Minibinder substitutions against a D-isomer specific 2-hydroxyacid dehydrogenase

The target is a D-isomer specific 2-hydroxyacid dehydrogenase catalytic domain-containing protein from Gammaproteobacteria.

Target sequence: MAKTSLDKSKIKILLLEGVHQSAVDNFHNAGYENIEHLPTSLDEDALIEKIRDVHFIGIRSRTQLTERVFEAAEKLVGVGCFCIGTNQVDLTAALTRGIAVFNAPYSNTRSVAELVLAEAIMLLRGIPEKNARAHQGVG

Starting binder: DEYPFIPLNVNKDDDGREPKAPLSIDDSKVVVYTDDSLSDEDIEAAIRVAKRIARFRGYKTIEAVDPDGNVRELPA

The predicted pose of the binder on its target:
């Protein structure tokens, strides 16, 4: 089953600011195991050190994603804002680098997290196979 | 019927969920679907996102498809 060019175990996910445990559970249920789940925000220098290997980062309103952070984010594919706003994210820096930013602007409830997680999982799934038989699963 | 749909979040105040340039991601390619409502800036951002996803997955190219169904193949 897990015959892909990028093993899910190598996908690194960083969740900050005490993003609800259901986010961790959802990523686990989708087969992603390499999750760092922290209760706090991180400052810019700490982020730069941690984000180099990260493919997806989940934040709330306190962590600031600046251009310096995005410059270091060599593997980052997506950002999930587990809140309505994205004012804490330098959207220009993200989009100039092709990094997708998700939020849930319609809801102040648990459904915010569920929407962001669904988008993140869709972004990360569909790991490429080496030949045209990728849709048929592993050989 | 299972296209991964990833909204571009460039207009978060109005419609963080409404697709600006929906992306389709499968085992072989990333496709950007554009329409007349998208600014050139939004289209460029969608293409950059598609290219980064394609490089992440090891794909060499992406496709941009306009509302008439015309396909442009671009390097990742």
């Amino acid at each position: 089953m897990a015959k892909t060019s990028l093993d899910k175990s190598k996908i690194k996910i960083l969740l900050l600011e005490g993003v609800h445990q259901s986010a961790v559970d959802n990523f686990h249920n989708a087969g992603y195991e390499n999750i760092e789940h922290l209760p706090t925000s991180l400052d810019e220098d700490a982020l730069i050190e941690k984000i180099r290997d990260v493919h997806f980062i989940g934040i709330r309103s306190r962590t600031q994603l600046t251009e310096r952070v995005f410059e270091a984010a060599e593997k980052l594919v997506g950002v999930g804002c587990f809140c309505i706003g994205t004012n804490q994210v330098d959207l220009t820096a993200a989009l100039t680098r092709g990094i997708a930013v998700f939020n849930a602007p319609y809801s102040n409830t648990r459904s915010v997290a569920e929407l962001v997680l669904a988008e993140a999982i869709m972004l990360l799934r569909g790991i490429p196979e080496k030949n045209a038989r990728a849709h048929q699963g592993v050989g | 019927d299972e296209y991964p749909f990833i909204p571009l979040n460039v207009n978060k105040d109005d419609d963080g969920r409404e697709p600006k340039a929906p992306l389709s991601i499968d085992d072989s390619k990333v496709v950007v679907y554009t329409d007349d409502s998208l600014s050139d800036e939004d289209i460029e951002a969608a293409i950059r996102v598609a290219k980064r996803i394609a490089r992440f997955r090891g794909y060499k190219t992406i496709e941009a498809v306009d509302p008439d169904g015309n396909v442009r193949e671009l390097p990742a």

All structures and binding effects here are computed, and however reasonable they look, none has been measured.

1. Problem: The binder's helical Arg57 hydrogen-bonds to the backbone of target Arg125 and Gly126. What does Arg57His do? Solution: Predicted affinity increases greatly, and this variant becomes the current lead. In a shifted pose, His57 bonds to the backbone of target Leu123 and rests against Arg125, while binder Phe56 gains target Leu124. The compact ring may let the helix settle closer.

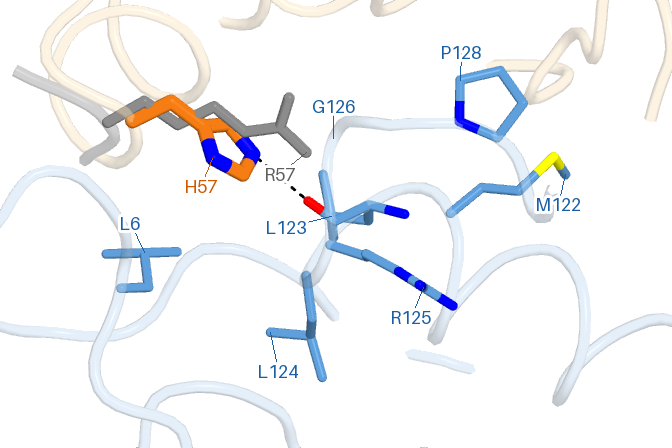
Arg57His near target Leu123, Arg125 and Gly126, with the old side chain gray, the new one orange and target residues blue. The close-ups each come from a single predicted structure, whose polar contacts are dashed; only those that persist from model to model count as bonds in the text.

2. Problem: Binder loop residue Asp13 has no steady contact, while helical Phe56 packs against target Leu6, Ile11, His55, Val77 and Leu124. How does Asp13Gln with Phe56Lys fare? Solution: The calculation strongly disfavors the pair and finds no reliable pose. Placing a charge in a mostly hydrophobic pocket is the likelier cause, though neither substitution is tested alone.

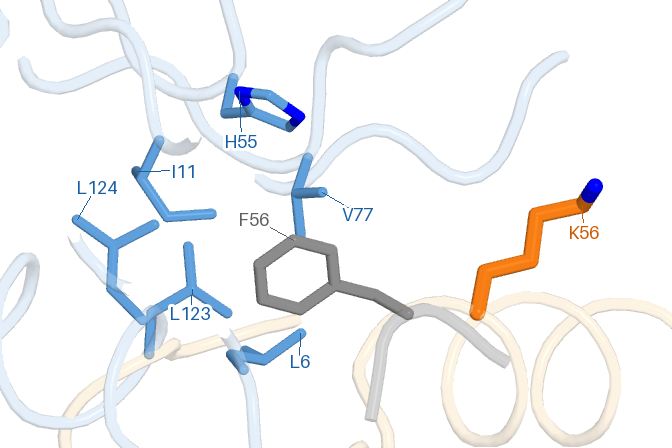
Phe56Lys overlaid on the earlier pose, among target Leu6, Ile11, His55, Val77 and Leu124.

3. Problem: Glu18, in a binder loop, hydrogen-bonds to target Thr86. What follows from Glu18Asp? Solution: The modelled interaction gets weaker. The pose moves and Asp18 holds no steady contact, probably because the shorter side chain cannot reach.

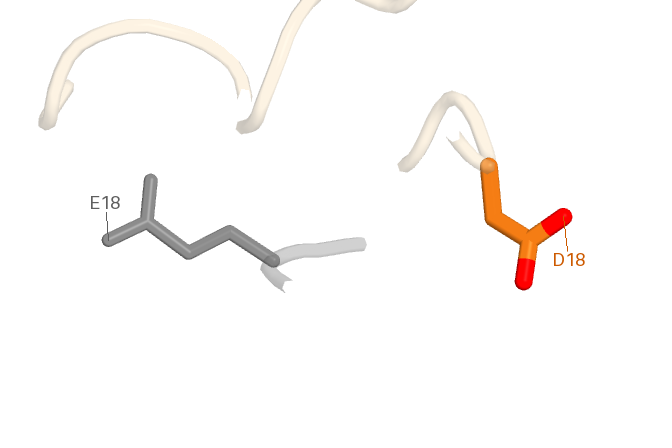
Glu18Asp, with the old binder overlaid on the new pose and no target residue close enough to draw.

4. Problem: Val49, on the binder helix, sits against target Gly98 and Ala100. What is the effect of Val49Tyr? Solution: The predicted effect is strongly negative, with no dependable pose. An aromatic ring is probably too large for this close approach.

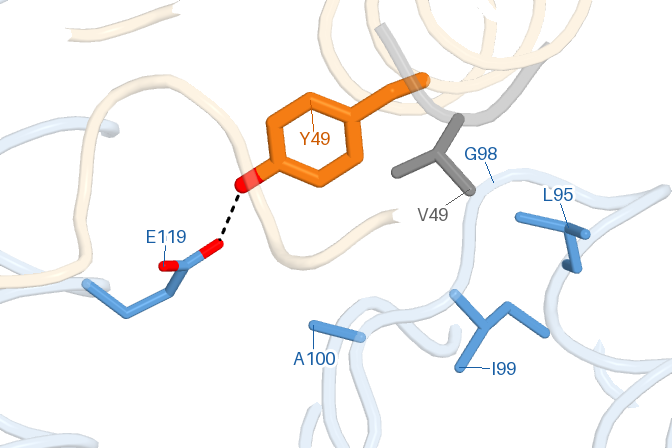
Val49Tyr near target Gly98, Ile99 and Ala100.

5. Problem: Binder loop residue Asn11 grazes target Leu91, and Val49 touches target Gly98 and Ala100. How do Asn11Glu and Val49Phe perform together? Solution: This variant is expected to be a much weaker binder. Glu11 has no steady partner, and Phe49 meets target Leu123 in an altered pose. Binder Arg48 loses its bonds to the backbone of target Leu95 and Thr96, and binder Phe56 loses target Ile11. Crowding at position 49 would fit variant 4, but Glu11 may contribute.

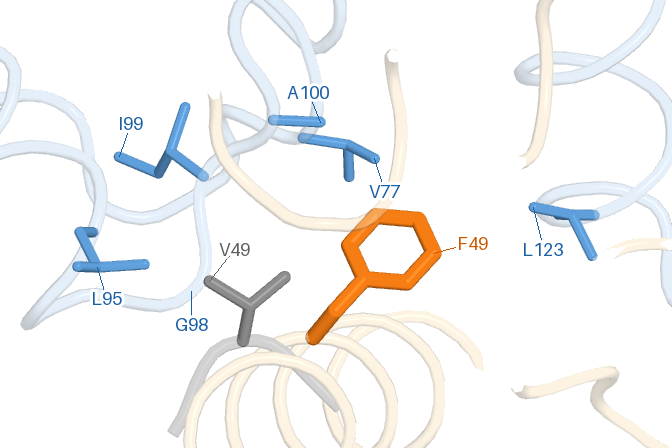
Val49Phe near target Gly98, Ala100 and Leu123.

6. Problem: The binder's helical Ala45 touches target Leu95. What happens with Ala45Leu? Solution: Predicted affinity decreases. Leu45 contacts target Leu95 and Thr96, but binder Arg48 loses its bond to the Leu95 backbone. The added bulk may hold the helix away.

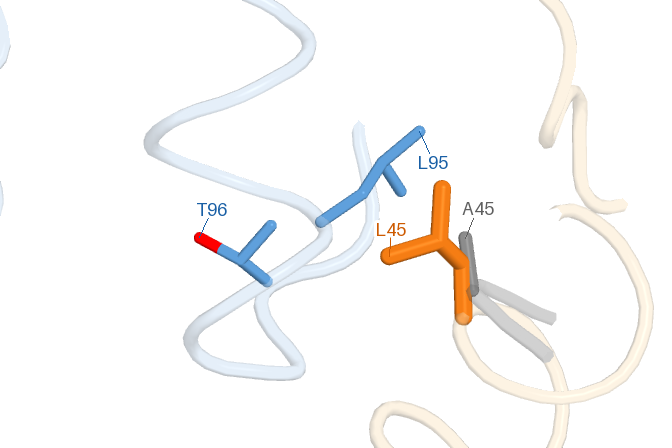
Ala45Leu beside target Leu95 and Thr96.

7. Problem: Binder Val49 lies against target Gly98 and Ala100. How does Val49Ser compare? Solution: It is disfavored by the calculation. The pose shifts, and Ser49 touches target Gly98 and bonds to its backbone but leaves Ala100. The polar bond apparently does not repay the lost hydrophobic packing.

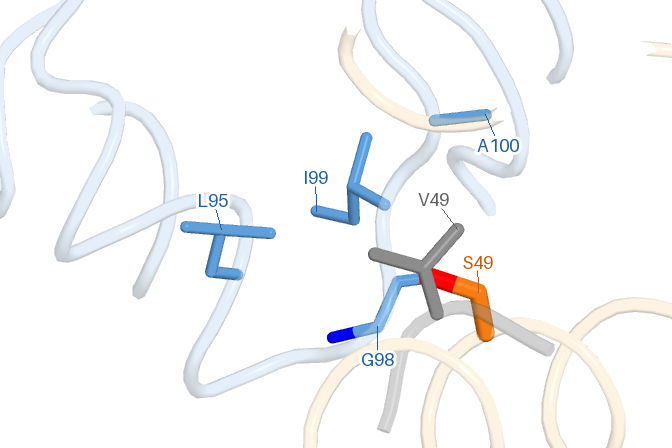
Val49Ser beside target Gly98 and Ala100.

8. Problem: Leu8, on the binder's first strand, packs against target Ala100. What does Leu8Glu do? Solution: The modelled interaction gets far weaker. Glu8 pairs backbone to backbone with target Val101 in a changed pose, while binder Ile6 loses target Phe102 and binder His57 loses target Arg125. A carboxylate likely suits this nonpolar spot poorly.

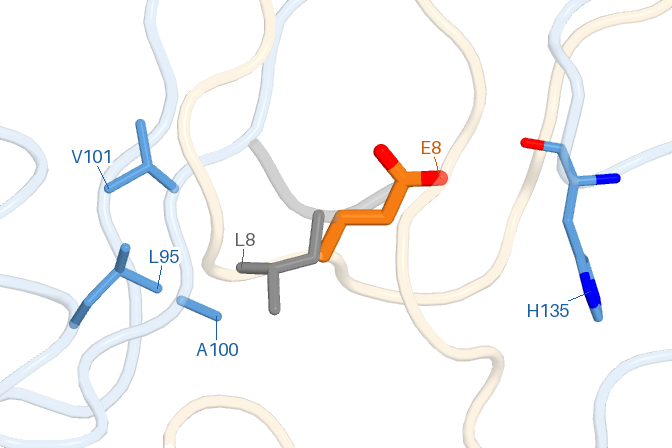
Leu8Glu near target Ala100 and Val101.

9. Problem: On the binder helix, Ile53 touches target Leu123, and Phe56 fills the pocket around target Leu6 and Val77. What is predicted for Ile53Val with Phe56Tyr? Solution: Predicted affinity decreases sharply, and no trustworthy pose emerges. Valine may leave a gap, or the tyrosine hydroxyl may be buried without a partner; the two effects cannot be separated.

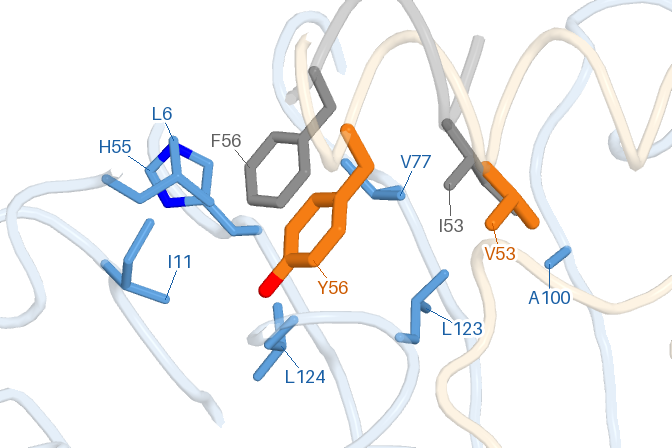
Ile53Val and Phe56Tyr overlaid on the earlier pose, near target Leu6, Val77 and Leu123.

10. Problem: Binder Ala45 rests on target Leu95. How does Ala45Ile fare? Solution: The predicted effect is negative. Ile45 keeps that contact, but the pose moves and binder Arg48 again loses its bond to the Leu95 backbone. Together with variant 6, this suggests little spare room.

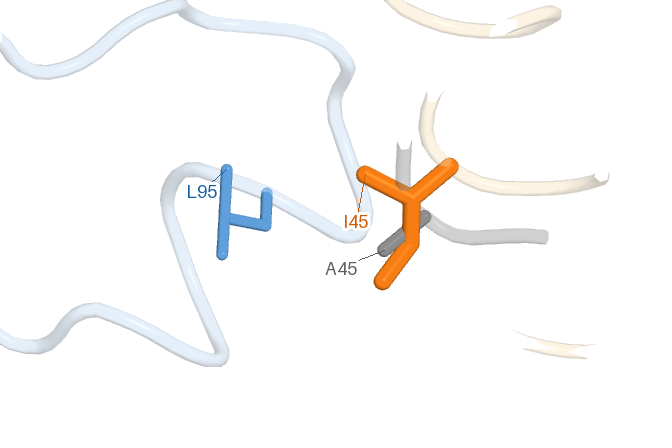
Ala45Ile beside target Leu95.

11. Problem: Binder loop residue Glu2 brushes target Arg133. The binder's helical Arg52 bonds to the backbone of target Glu74, Leu76 and Arg97 and lies against Gly98 and Ile99. What do Glu2Leu and Arg52Met do together? Solution: The calculation heavily disfavors them and yields no credible pose. Methionine cannot donate arginine's side-chain hydrogen bonds, which probably matters more than the change at position 2.

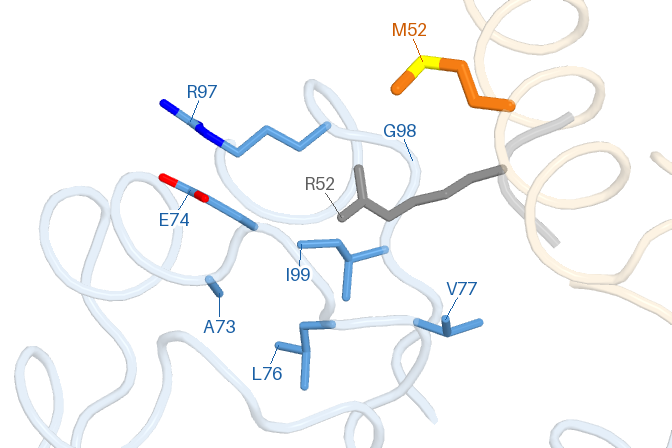
Arg52Met overlaid on the earlier pose, near target Glu74, Leu76 and Arg97.

12. Problem: Lys12, in a binder loop, leans on target Leu91. What is the effect of Lys12Ser? Solution: The variant is expected to be a weaker binder. The pose shifts and Ser12 has no lasting contact, suggesting that lysine's long hydrocarbon stem provides useful packing.

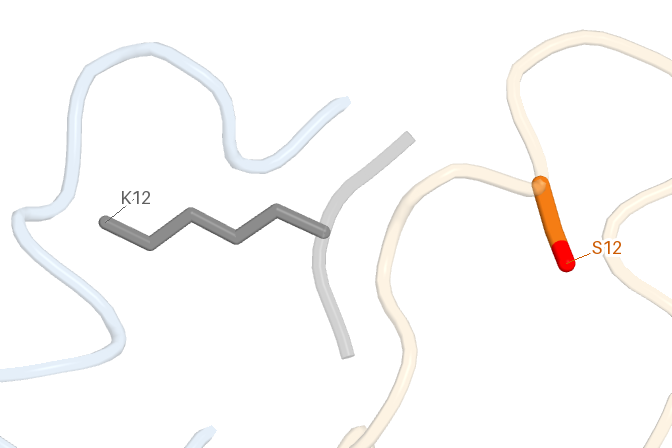
Lys12Ser, with the old binder overlaid on the new pose and no target residue near enough to show.

13. Problem: Binder Arg52 bonds to the backbone of target Glu74, Leu76 and Arg97, and binder Ile53 contacts target Leu123. How does Arg52Phe with Ile53Leu compare? Solution: The predicted effect is severely negative, with no reliable pose. As in variant 11, losing arginine's bonds is a plausible cause, although the reshaped side chain at position 53 could share responsibility.

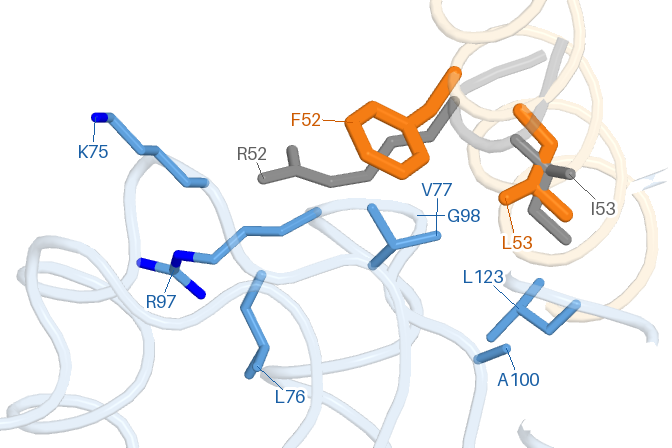
Arg52Phe and Ile53Leu overlaid on the earlier pose, near target Leu76, Arg97 and Leu123.

14. Problem: Binder loop residue Asp27 has no steady target contact. What follows from Asp27Thr? Solution: Predicted affinity decreases. Thr27 skims target Gly126 and Ile127 in a shifted pose, and target Phe102 trades binder Ile6 for binder Leu8. These contacts do not clearly explain the decline.

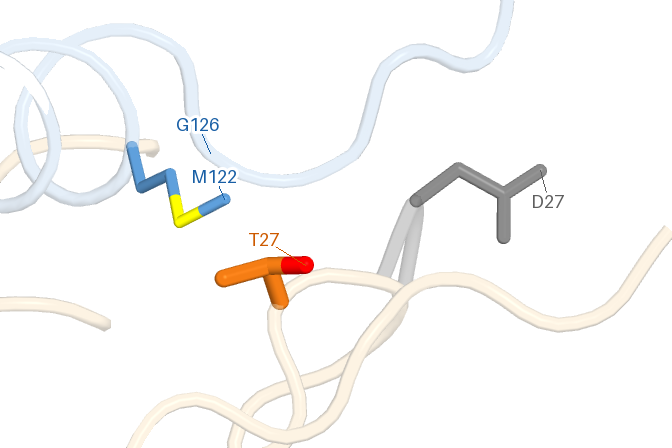
Asp27Thr near target Met122 and Gly126, with the old binder overlaid on the new pose.

15. Problem: On the binder's first strand, Pro7 packs against target Glu119, and Asn9 hydrogen-bonds to target Asn103 and the Val101 backbone. What do Pro7Ala and Asn9Val do together? Solution: The modelled interaction gets much stronger, and the current lead now carries both alongside Arg57His. Ala7 bonds through its backbone to target Glu119. Val9 packs against target Leu91 and Val101 and pairs with the Val101 backbone. Binder Glu18 gains bonds to target Asn103 and the Thr86 backbone. Alanine supplies the backbone NH that proline lacks, and valine suits strands, so either or both may help.

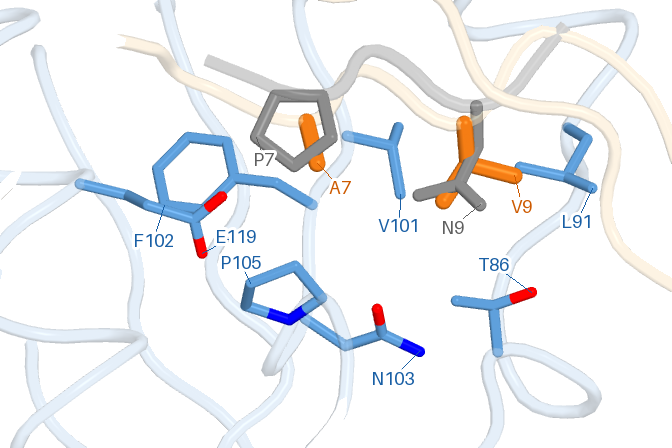
Pro7Ala and Asn9Val near target Leu91, Val101, Asn103 and Glu119.

16. Problem: Tyr59, in a binder loop, hydrogen-bonds to the backbone of target Gly126. How does Tyr59Lys perform? Solution: It is strongly disfavored by the calculation. Lys59 only grazes Gly126, perhaps because a flexible chain cannot position a bonding group as the rigid ring does.

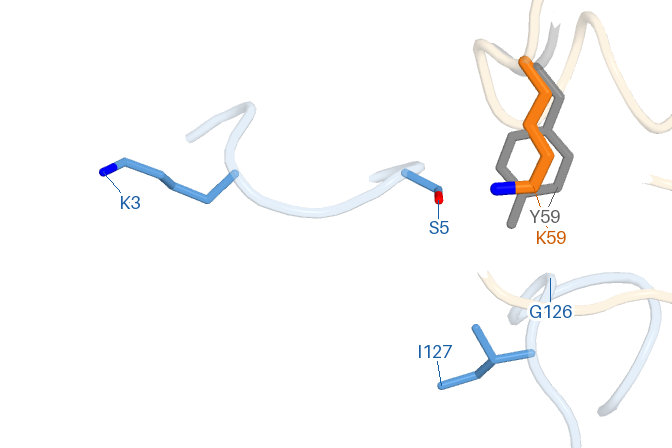
Tyr59Lys near target Gly126 and Ile127.

17. Problem: Binder Val49 contacts target Gly98 and Ala100. What happens with Val49Ile? Solution: A much weaker binder is expected. Ile49 keeps both contacts, and binder Arg52 gains a bond to the backbone of target Ala73. However, binder Ile6, Leu8 and Ala45 lose target Phe102, Ala100 and Leu95, respectively. Even one extra carbon seems to pry neighboring contacts apart.

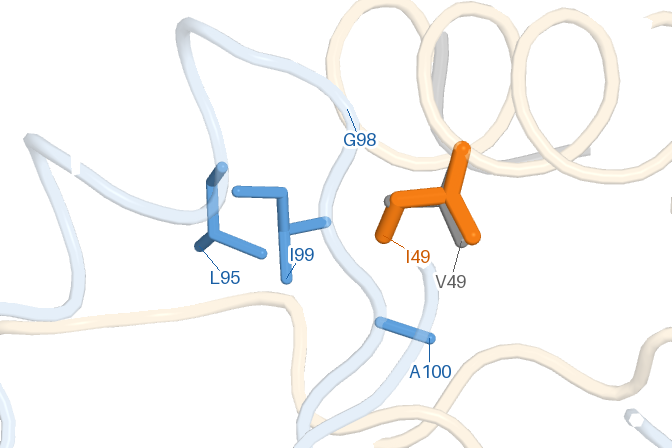
Val49Ile beside target Gly98 and Ala100.

18. Problem: In the current lead, binder Asp27 lightly touches target Gly126, Ile127 and Pro128. What does Asp27Pro do? Solution: Predicted affinity decreases steeply, and no convincing pose is found. Such faint contacts explain little; since threonine is also disfavored here, aspartate may support the binder's own loop shape.

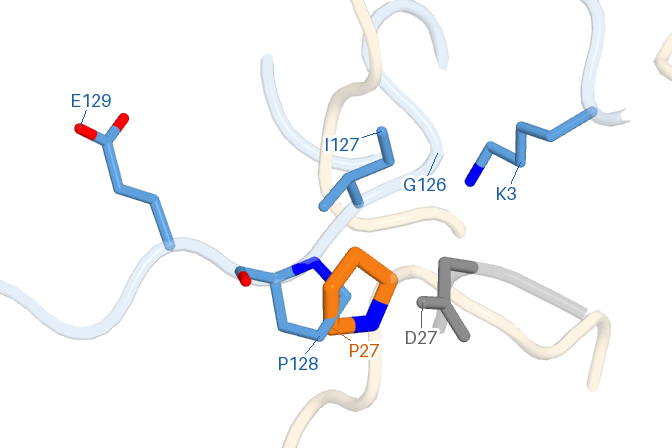
Asp27Pro overlaid on the earlier pose, near target Gly126, Ile127 and Pro128.

The best design overall is variant 15, combining Pro7Ala, Asn9Val and Arg57His. Its interface is confidently modelled, and it is expected to be a much stronger binder than the starting design.

Its sequence is: DEYPFIALVVNKDDDGREPKAPLSIDDSKVVVYTDDSLSDEDIEAAIRVAKRIARFHGYKTIEAVDPDGNVRELPA

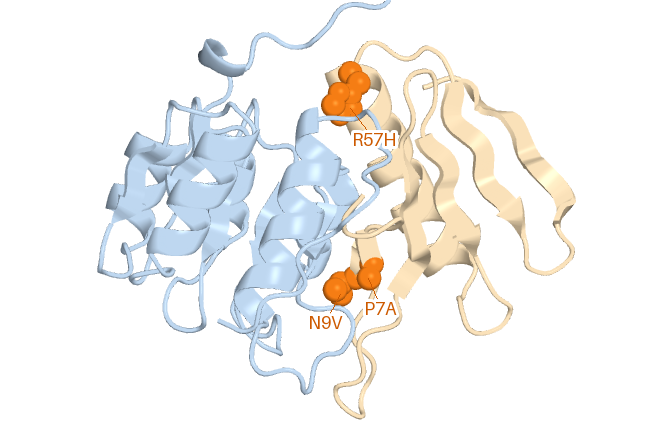
The final complex, with the target pale blue, the binder pale orange and side chains that differ from the start as orange spheres.

Against this target, the predictions favor a binder strand with nonpolar side chains and an available backbone. Binder Ile6 covers target Phe102, Met122 and Leu123, Ala7 bonds to target Glu119, Leu8 rests on target Ala100, and Val9 pairs with target Val101.

On the binder helix, they favor small Ala45 against target Leu95, closely fitted Val49 against target Gly98 and Ala100, and hydrophobic Ile53 and Phe56 by target Leu123 and Leu124. Binder Arg48, Arg52, His57 and nearby Tyr59 supply hydrogen bonds to the target backbone, though the evidence for positions 52, 53 and 56 comes from paired substitutions. In the binder loops, Lys12 and Glu18 appear to need their length to reach target Leu91 and Thr86.

The predictions argue against enlarging binder position 45, making Val49 larger or polar, putting charge at position 8 or probably 56, stripping hydrogen-bond donors from position 52, and replacing Tyr59 with lysine or Asp27 with threonine or proline.